The nanobody covered a largely helical surface of PulS, a pullulanase secretion protein from Enterobacterales. Leucines and a phenylalanine formed a hydrophobic patch there, accompanied by glutamines, histidines and acidic side chains, and all three of the binder's CDR loops reached the site. Every structure and change in binding described here came from a prediction model's assessment of the interface, with nothing measured.

Target sequence: MRGLMLLTAVVPLMLVGCQQATTPVTPLTQASQAHQIASLIAGTRYLKNQCAYPGLPADGQIELAAYKAADRRGWQLTSGVAERSEQLYQQLLHDATPQAIQCQEFRQLLQPFITTLPKA

Starting nanobody: QLQLVESGGGLVQAGGSMRLSCAASGTGDTLSIGWHRQAPGKQRELVARIILGFPNYDDSVKGRFTISRDNTKNTVYLQMNSLKVEDTAVYYCAAKASPPNDLRVVKSYWGQGTQVTVSS

The predicted pose of the binder on its target:
Amino acid sequence: MRGLMLLTAVVPLMLVGCQQATTPVTPLTQASQAHQIASLIAGTRYLKNQCAYPGLPADGQIELAAYKAADRRGWQLTSGVAERSEQLYQQLLHDATPQAIQCQEFRQLLQPFITTLPKA
Amino acid sequence: QLQLVESGGGLVQAGGSMRLSCAASGTGDTLSIGWHRQAPGKQRELVARIILGFPNYDDSVKGRFTISRDNTKNTVYLQMNSLKVEDTAVYYCAAKASPPNDLRVVKSYWGQGTQVTVSS
């Protein structure tokens, strides 16, 4: 008869166990979200203008696609993303990394975003 | 004034794993941040970096090393798996950033380095 008191202890342990799932990924801040979107715009403009990457659309279409990517993630972007993208673009133009190396890297890194762009 | 402080180095057997950390403090935005290494008698070489939010890797470490950023701690990590004796080096955190008022200047910032030794 001493084993009958164990049934109630199982229920509390199951409730405690259900609280485990903390994700390893923390949400991005609004500043980090804005930086990522500005980076997509700047990197894609670099491919278009500096790397002669074919078939990329006008800058307005690049921006629109980047903003849609933010919307799909549920991000509410702060103002100034276009200004931040221009700042990043200017930094890329003055980065000492050889252009051929930068172009090769960005062609590979930006493919997931590029596939979402309309054809020029 | 961007400051970079590495940690996590040490001795590990071949086939093992190690994680390096780079705590960044000072001015906010970077164009890029990542890791270089210098083996005895060799020139310093790029290992991995995050540029425009995208990870990029040297071919010698692809599939074994993972660079990541903790958006809440301003910290960059290098997870090194399947370590080889050839990975023995001093590992440096490095970043590129501009002064706030001159985007035509891109400066490099370096940590002091952390020794990684892979024994057979």
């Amino acid at each position: 008869m001493r084993g009958l008191m164990l049934l109630t202890a199982v229920v509390p342990l199951m409730l405690v166990g259900c609280q485990q799932a903390t994700t390893p990924v923390t949400p991005l801040t609004q500043a980090s979200q804005a930086h990522q979107i500005a980076s997509l715009i700047a990197g894609t403009r670099y491919l278009k203008n500096q790397c002669a990457y074919p078939g990329l659309p006008a800058d307005g279409q690049i921006e629109l696609a980047a903003y849609k990517a933010a919307d799909r993630r549920g991000w509410q972007l702060t103002s100034g993303v276009a200004e931040r993208s221009e700042q990043l673009y200017q930094q890329l133009l003055h980065d000492a990394t050889p252009q051929a190396i930068q172009c090769q890297e960005f062609r590979q890194l930006l493919q997931p975003f590029i596939t979402t762009l309309p054809k020029a | 004034q961007l400051q970079l402080v590495e940690s996590g180095g040490g001795l590990v057997q071949a086939g093992g794993s190690m994680r390096l950390s780079c705590a960044a403090s000072g001015t906010g935005d970077t164009l890029s941040i990542g890791w270089h290494r210098q083996a005895p008698g060799k020139q310093r070489e790029l290992v991995a970096r995050i540029i425009l939010g995208f990870p990029n890797y040297d071919d010698s470490v692809k599939g074994r090393f993972t660079i990541s950023r903790d958006n809440t701690k301003n910290t960059v990590y290098l997870q090194m798996n399947s370590l080889k004796v050839e990975d023995t080096a001093v590992y440096y955190c490095a970043a590129k950033a501009s002064p706030p008022n001159d985007l035509r200047v891109v400066k490099s910032y370096w940590g002091q380095g952390t020794q990684v030794t892979v024994s057979s």

Residues are numbered sequentially along each chain, not by an antibody scheme. Each round edited the working design, meaning the best variant up to that point.

## Round 1: Thr30 to Ile

Changing Thr30 to Ile in CDR1 sharply decreased predicted affinity. The threonine had only grazed the target's His35, and the variant could not be placed reliably on PulS. So light a contact did not explain the loss. The starting nanobody remained the working design.

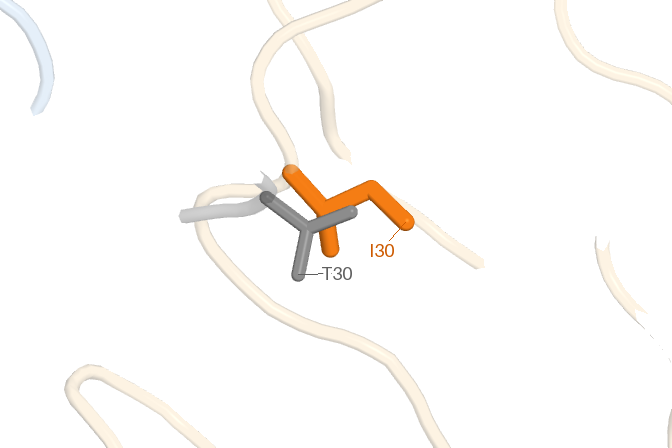
Thr30 to Ile, with the old side chain gray and the new one orange; target residues, blue in other close-ups, were too distant to draw. Each close-up shows one of several predicted models, with close polar atoms joined by dashes; the description keeps to bonds found in a majority of the models.

## Round 2: Leu103 to Gln

With Leu103 changed to Gln in CDR3, the variant scored about level with the working design. Leucine had rested against the target's Gln87 and Gln91, whereas glutamine hydrogen-bonded to Gln91. The new bond may have roughly repaid the lost packing. The edit was not kept.

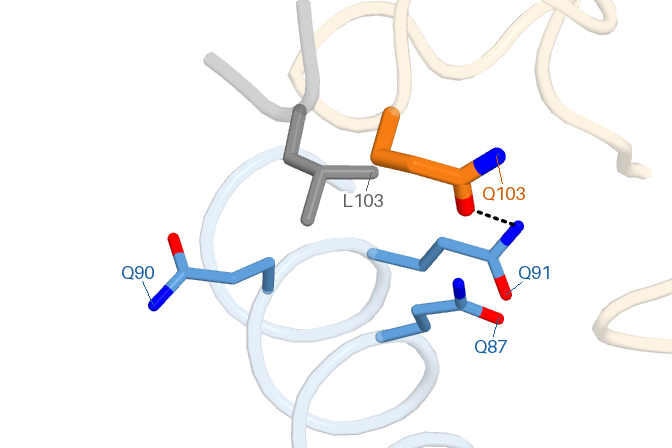
Leu103 to Gln beside the target's Gln87, Gln90 and Gln91.

## Round 3: Leu52 to Tyr

The modelled interaction became much weaker when CDR2's Leu52 was changed to Tyr. Leucine had nestled among the target's Ser39, Leu92 and Phe106, and tyrosine gave no dependable binding geometry. Its large ring and polar hydroxyl probably fitted this mostly hydrophobic space poorly, and leucine stayed.

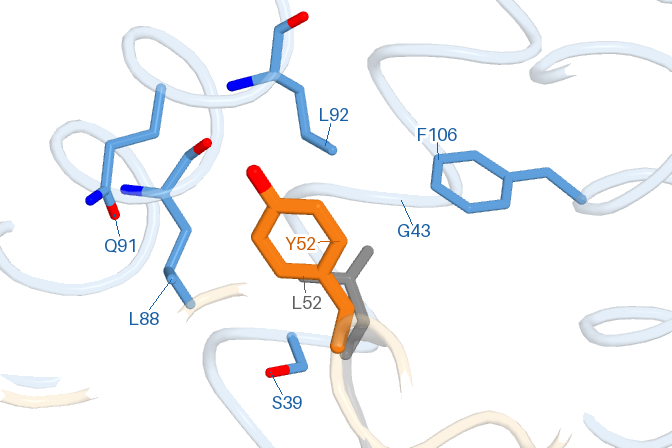
Leu52 to Tyr, overlaid on the earlier pose, among target residues including Ser39, Leu92 and Phe106.

## Round 4: Leu52 to Lys

Leu52 to Lys scored far below the working design and was dropped. The model could no longer settle on a bound arrangement. Lysine is flexible, but it would bring a charge beside the target's Leu92 and Phe106, where shedding water is costly. Together with tyrosine, it suggested a preference for a moderately sized, nonpolar side chain.

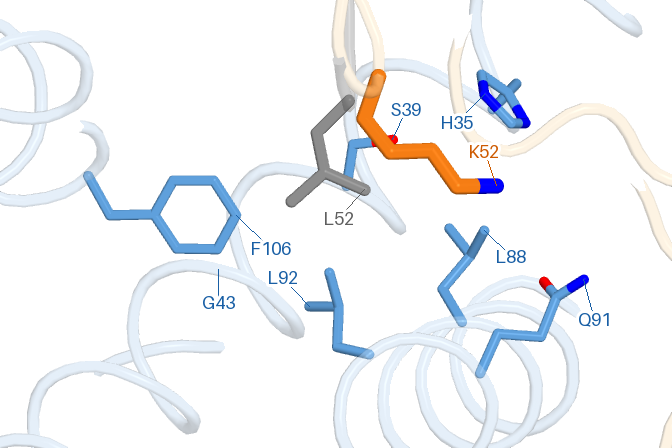
Leu52 to Lys, overlaid on the earlier pose, near target residues including Ser39, Leu88, Leu92 and Phe106.

## Round 5: Arg104 to Tyr

Editing Arg104 to Tyr in CDR3 decreased predicted affinity, so arginine was retained. Both side chains lay against the target's His94, as a flat guanidinium group or an aromatic ring can. The contacts alone did not account for the difference.

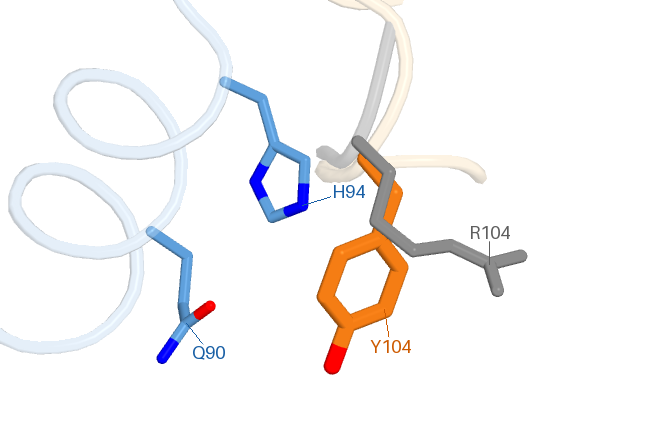
Arg104 to Tyr next to the target's Gln90 and His94.

## Round 6: Leu31 to Val

Editing Leu31 to Val in CDR1 increased predicted affinity. Leucine had touched the target's Gln91, Leu92 and Asp95, while the shorter valine reached only Gln91. Meanwhile the binder's Leu52 gained packing against the target's Gly43 and Leu110, and the binder's Phe54 lost touch with Leu110. A smaller residue may have let CDR2 seat itself more favorably. Val31 entered the working design.

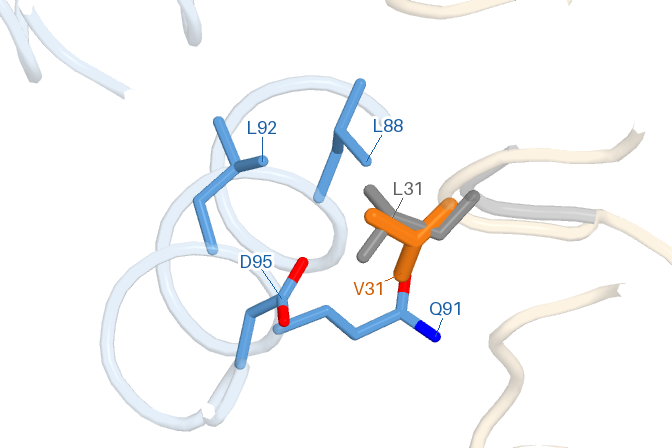
Leu31 to Val with the target's Leu88, Gln91, Leu92 and Asp95.

## Round 7: Arg104 to Asn

Arg104 to Asn made the modelled interaction far weaker and was set aside. Where arginine had leaned on the target's His94, the variant yielded no trustworthy complex. Asparagine may have been too short to cover the histidine ring, which tyrosine had still managed.

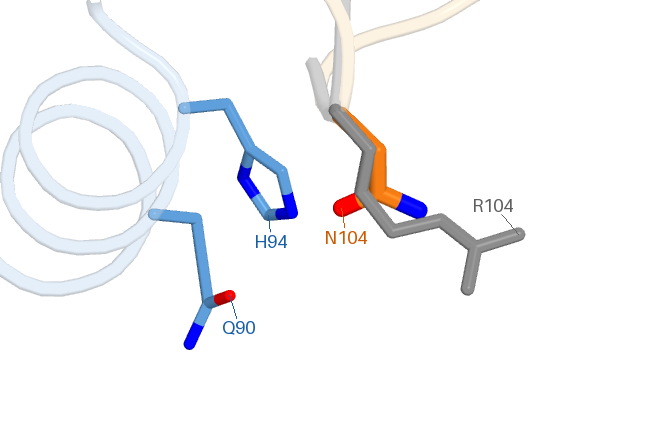
Arg104 to Asn, overlaid on the earlier pose, by the target's Gln90 and His94.

## Round 8: Arg49 to Gly

Predicted affinity decreased steeply on changing Arg49 to Gly in CDR2. Arginine had formed a salt bridge with the target's Glu105, and without it the binder's placement was uncertain. Glycine removed the positive charge and added backbone freedom, either of which could have mattered. Arg49 stayed.

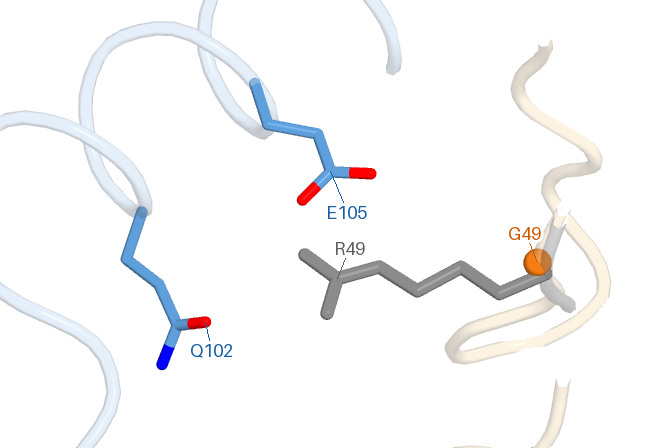
Arg49 to Gly, overlaid on the earlier pose, opposite the target's Gln102 and Glu105.

## Round 9: Leu103 to Pro

Leu103 to Pro scored above the working design. Packing moved from the target's Gln87 and Gln91 to Gln87 and Gln90, and the binder's Asp29 gained a backbone hydrogen bond with Gln91. Proline restricts the backbone, so it may have steadied CDR3 while leaving that glutamine room to meet CDR1. Pro103 was carried forward alongside Val31.

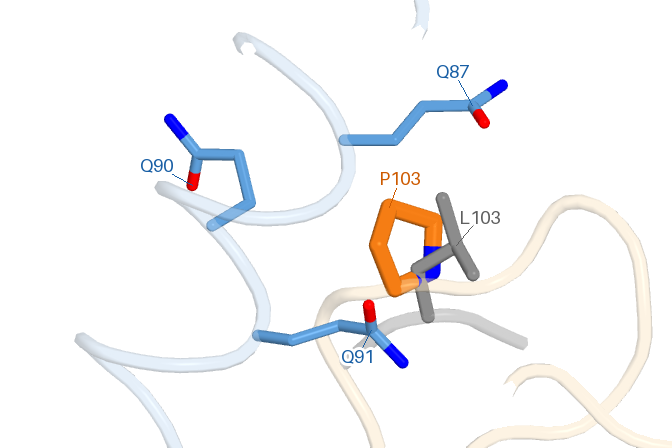
Leu103 to Pro against the target's Gln87, Gln90 and Gln91.

## Round 10: Arg104 to Gly

Changing Arg104 to Gly greatly decreased predicted affinity, and the edit was discarded. Glycine had no side chain to lay against the target's His94, and no clear binding mode emerged. Since asparagine had also cost much more than tyrosine, reach and a broad surface seemed to matter here.

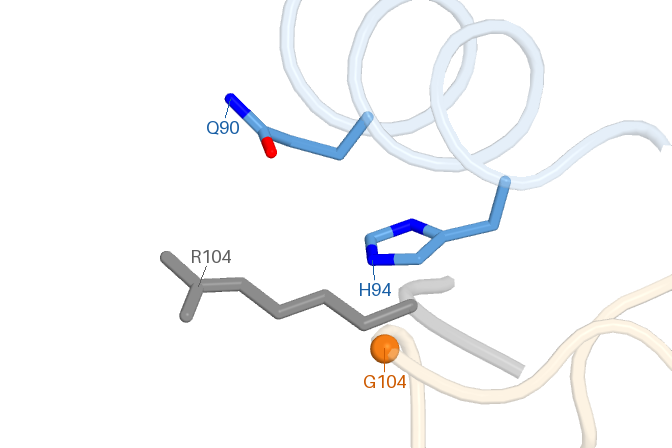
Arg104 to Gly near the target's Gln90 and His94.

## Round 11: Gly28 to Leu

The modelled interaction got weaker with Gly28 to Leu in CDR1. Neither residue held a consistent contact with PulS, yet the binder shifted. Its Asp29 gained a salt bridge to the target's Arg84, its Thr30 a backbone hydrogen bond to His35, and its Phe54 packing against Leu110, while its Lys96 stopped packing against Asp95. Glycine may have allowed a loop shape worth more than the added contacts, and it was retained.

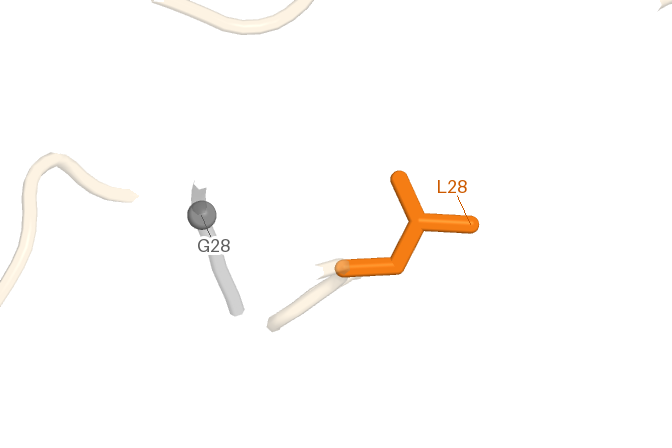
Gly28 to Leu, with the old binder overlaid on the new pose and no target residue near enough to draw.

## Round 12: Ser98 to Ala

Ser98 to Ala in CDR3 scored far below the working design and went no further. Serine had both touched and hydrogen-bonded to the target's Gln91; the alanine variant could not be positioned with confidence. The side chains differ only by a hydroxyl, which pointed to that hydrogen bond as a likely anchor.

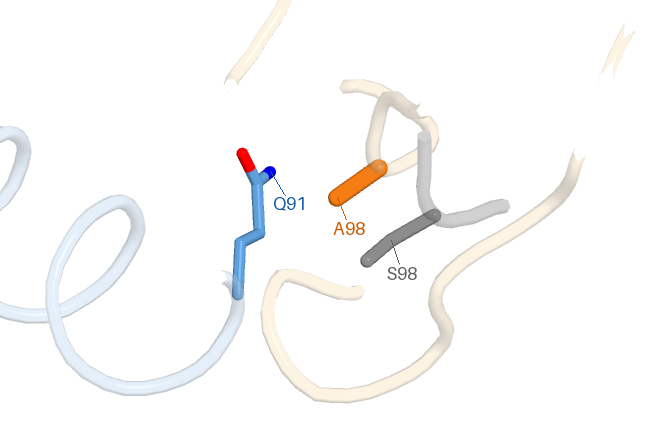
Ser98 to Ala facing the target's Gln91.

## Round 13: Phe54 to Trp

Changing Phe54 to Trp in CDR2 left the modelled interaction much weaker. Phenylalanine had sat against the target's Leu40 and Leu109, whereas tryptophan left the complex poorly defined. Both are aromatic, so the larger indole ring probably did not fit between the leucines. Phe54 was kept.

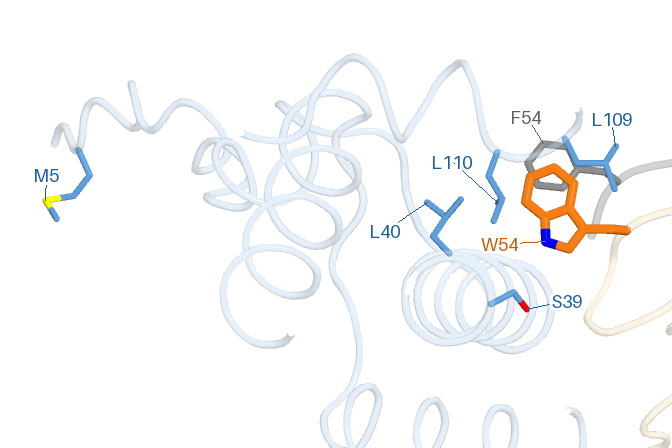
Phe54 to Trp among target residues including Leu40, Leu109 and Leu110.

## Round 14: Pro103 to Gln

Pro103 to Gln brought a large decrease in predicted affinity. Glutamine kept contact with the target's Gln87 and hydrogen-bonded to Gln91, but lost Gln90. The binder moved: its Asp29 exchanged the backbone bond with Gln91 for a salt bridge to the target's Arg84, and its Lys96 lost packing against Asp95. Glutamine had merely matched leucine earlier, and here it apparently undid the arrangement that proline supported. Pro103 stayed.

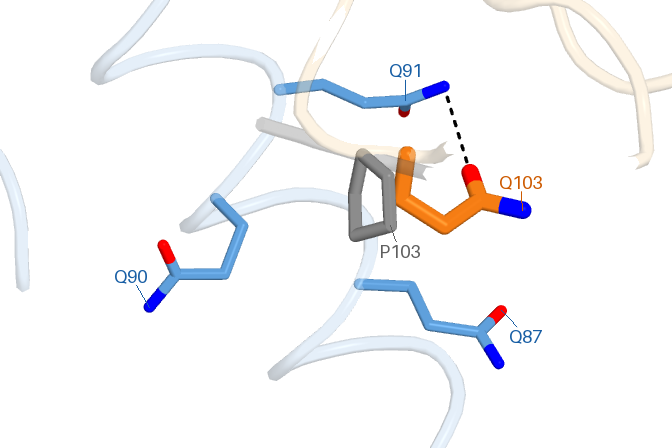
Pro103 to Gln alongside the target's Gln87, Gln90 and Gln91.

## Round 15: Val31 to Asn

The variant carrying Val31 to Asn scored far below the working design and was rejected. Valine had rested on the target's Gln91, and asparagine produced no convincing pose. Both leucine and valine had supported a defined complex, suggesting that a polar amide was unwelcome so near the target's Leu88 and Leu92.

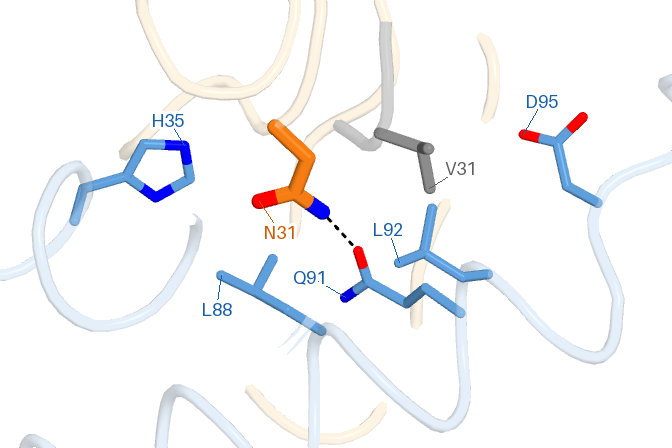
Val31 to Asn near target residues including Leu88, Gln91 and Leu92.

## Round 16: Ile51 to His

Predicted affinity decreased greatly with Ile51 to His in CDR2. Histidine preserved isoleucine's contact with the target's Phe106 and added a hydrogen bond to Gln102, but the binder changed position. Its Leu52 left the target's Ser39 and Leu110 and met Leu88, and its Lys96 lost packing against Asp95. New contacts from its Asp29 to Arg84 and its Phe54 to Leu110 did not compensate. The polar ring may have disturbed the seating of CDR2, and Ile51 remained.

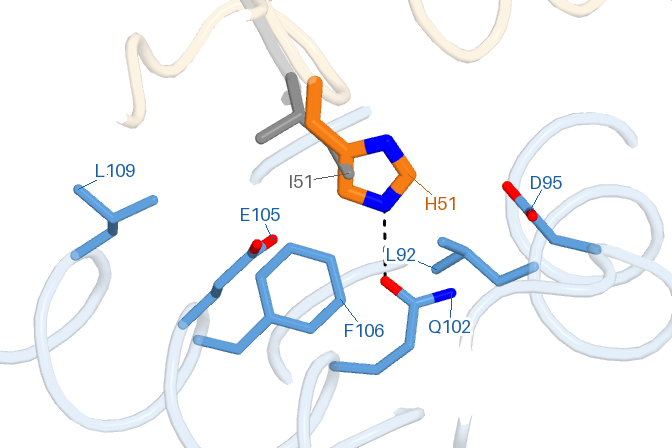
Ile51 to His with target residues including Gln102, Glu105 and Phe106.

## Round 17: Thr30 to His

Thr30 to His made the modelled interaction far weaker and was not adopted. Threonine had no persistent target contact in the working design, and the variant's placement was unreliable, so contacts offered no explanation. As isoleucine had fared similarly, threonine may have helped shape CDR1.

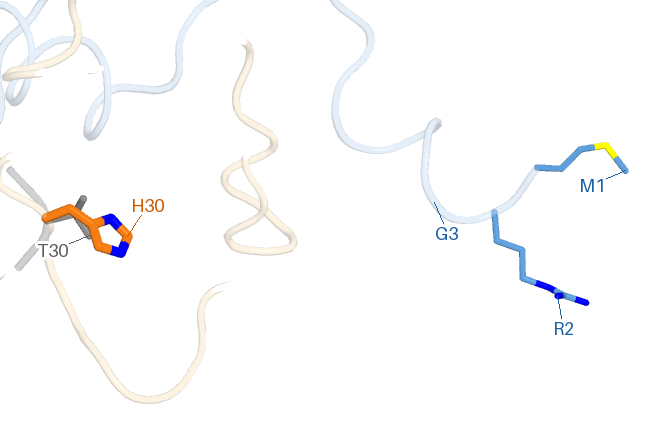
Thr30 to His with the target's Met1, Arg2 and Gly3.

## Round 18: Gly53 to Ala

Gly53 to Ala in CDR2 made the modelled interaction stronger. Glycine had made no lasting contact, whereas alanine fitted against the target's His35 and Gln36 and formed a backbone hydrogen bond with Ser39. The binder's Leu52 gained a backbone bond to His35 and packing against Leu88, though it lost Leu110. Its Arg49 gained a hydrogen bond to Gln102, and its Lys96 lost packing against Asp95. The added methyl group probably filled a small gap and steadied the loop. Ala53 was kept.

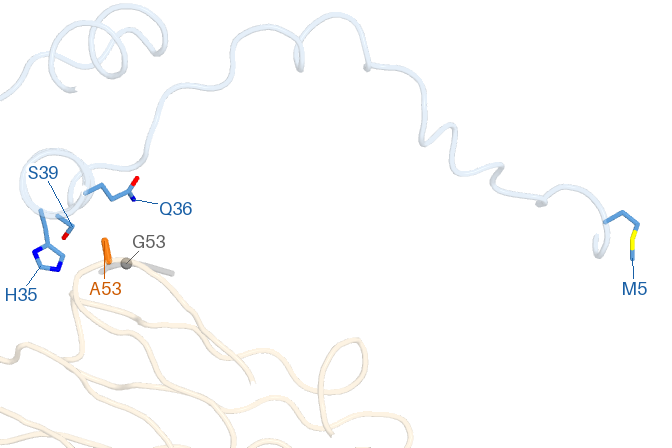
Gly53 to Ala beside target residues including His35, Gln36 and Ser39.

## The resulting design

The best design overall combined Leu31 to Val, Gly53 to Ala and Leu103 to Pro, and its predicted affinity was far above that of the start.

Final nanobody: QLQLVESGGGLVQAGGSMRLSCAASGTGDTVSIGWHRQAPGKQRELVARIILAFPNYDDSVKGRFTISRDNTKNTVYLQMNSLKVEDTAVYYCAAKASPPNDPRVVKSYWGQGTQVTVSS

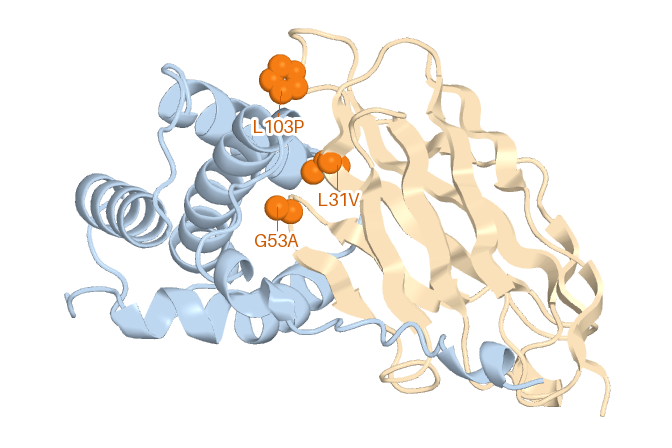
The final complex, with PulS pale blue, the nanobody pale orange and the side chains that differ from the start as orange spheres.

The predictions favored a closely fitted, nonpolar CDR2 over the target's hydrophobic patch. The binder's Ile51 met Phe106, its Leu52 lay among Leu88, Leu92 and Phe106, its small Ala53 met His35 and Gln36, and its Phe54 reached Leu40, Leu109 and Leu110. Bulkier or more polar replacements at binder positions 51, 52 and 54 were strongly disfavored.

Around that core, the predictions favored a positive Arg49 opposite the target's Glu105, the Ser98 hydroxyl at the target's Gln91, and a long Arg104 across the target's His94. They also preferred a compact, nonpolar valine at binder position 31 and a rigid proline at 103. The binder's Asp29, Asn56, Lys96 and Val106 made contacts too, but were never varied.

The changes to avoid, by these predictions, were trimming binder positions 49, 98 or 104, placing a polar side chain at 31, and enlarging Gly28 or Thr30 despite their scant contact with PulS. An extra hydrogen bond or salt bridge did not raise predicted affinity when it came with a shift of the whole binder.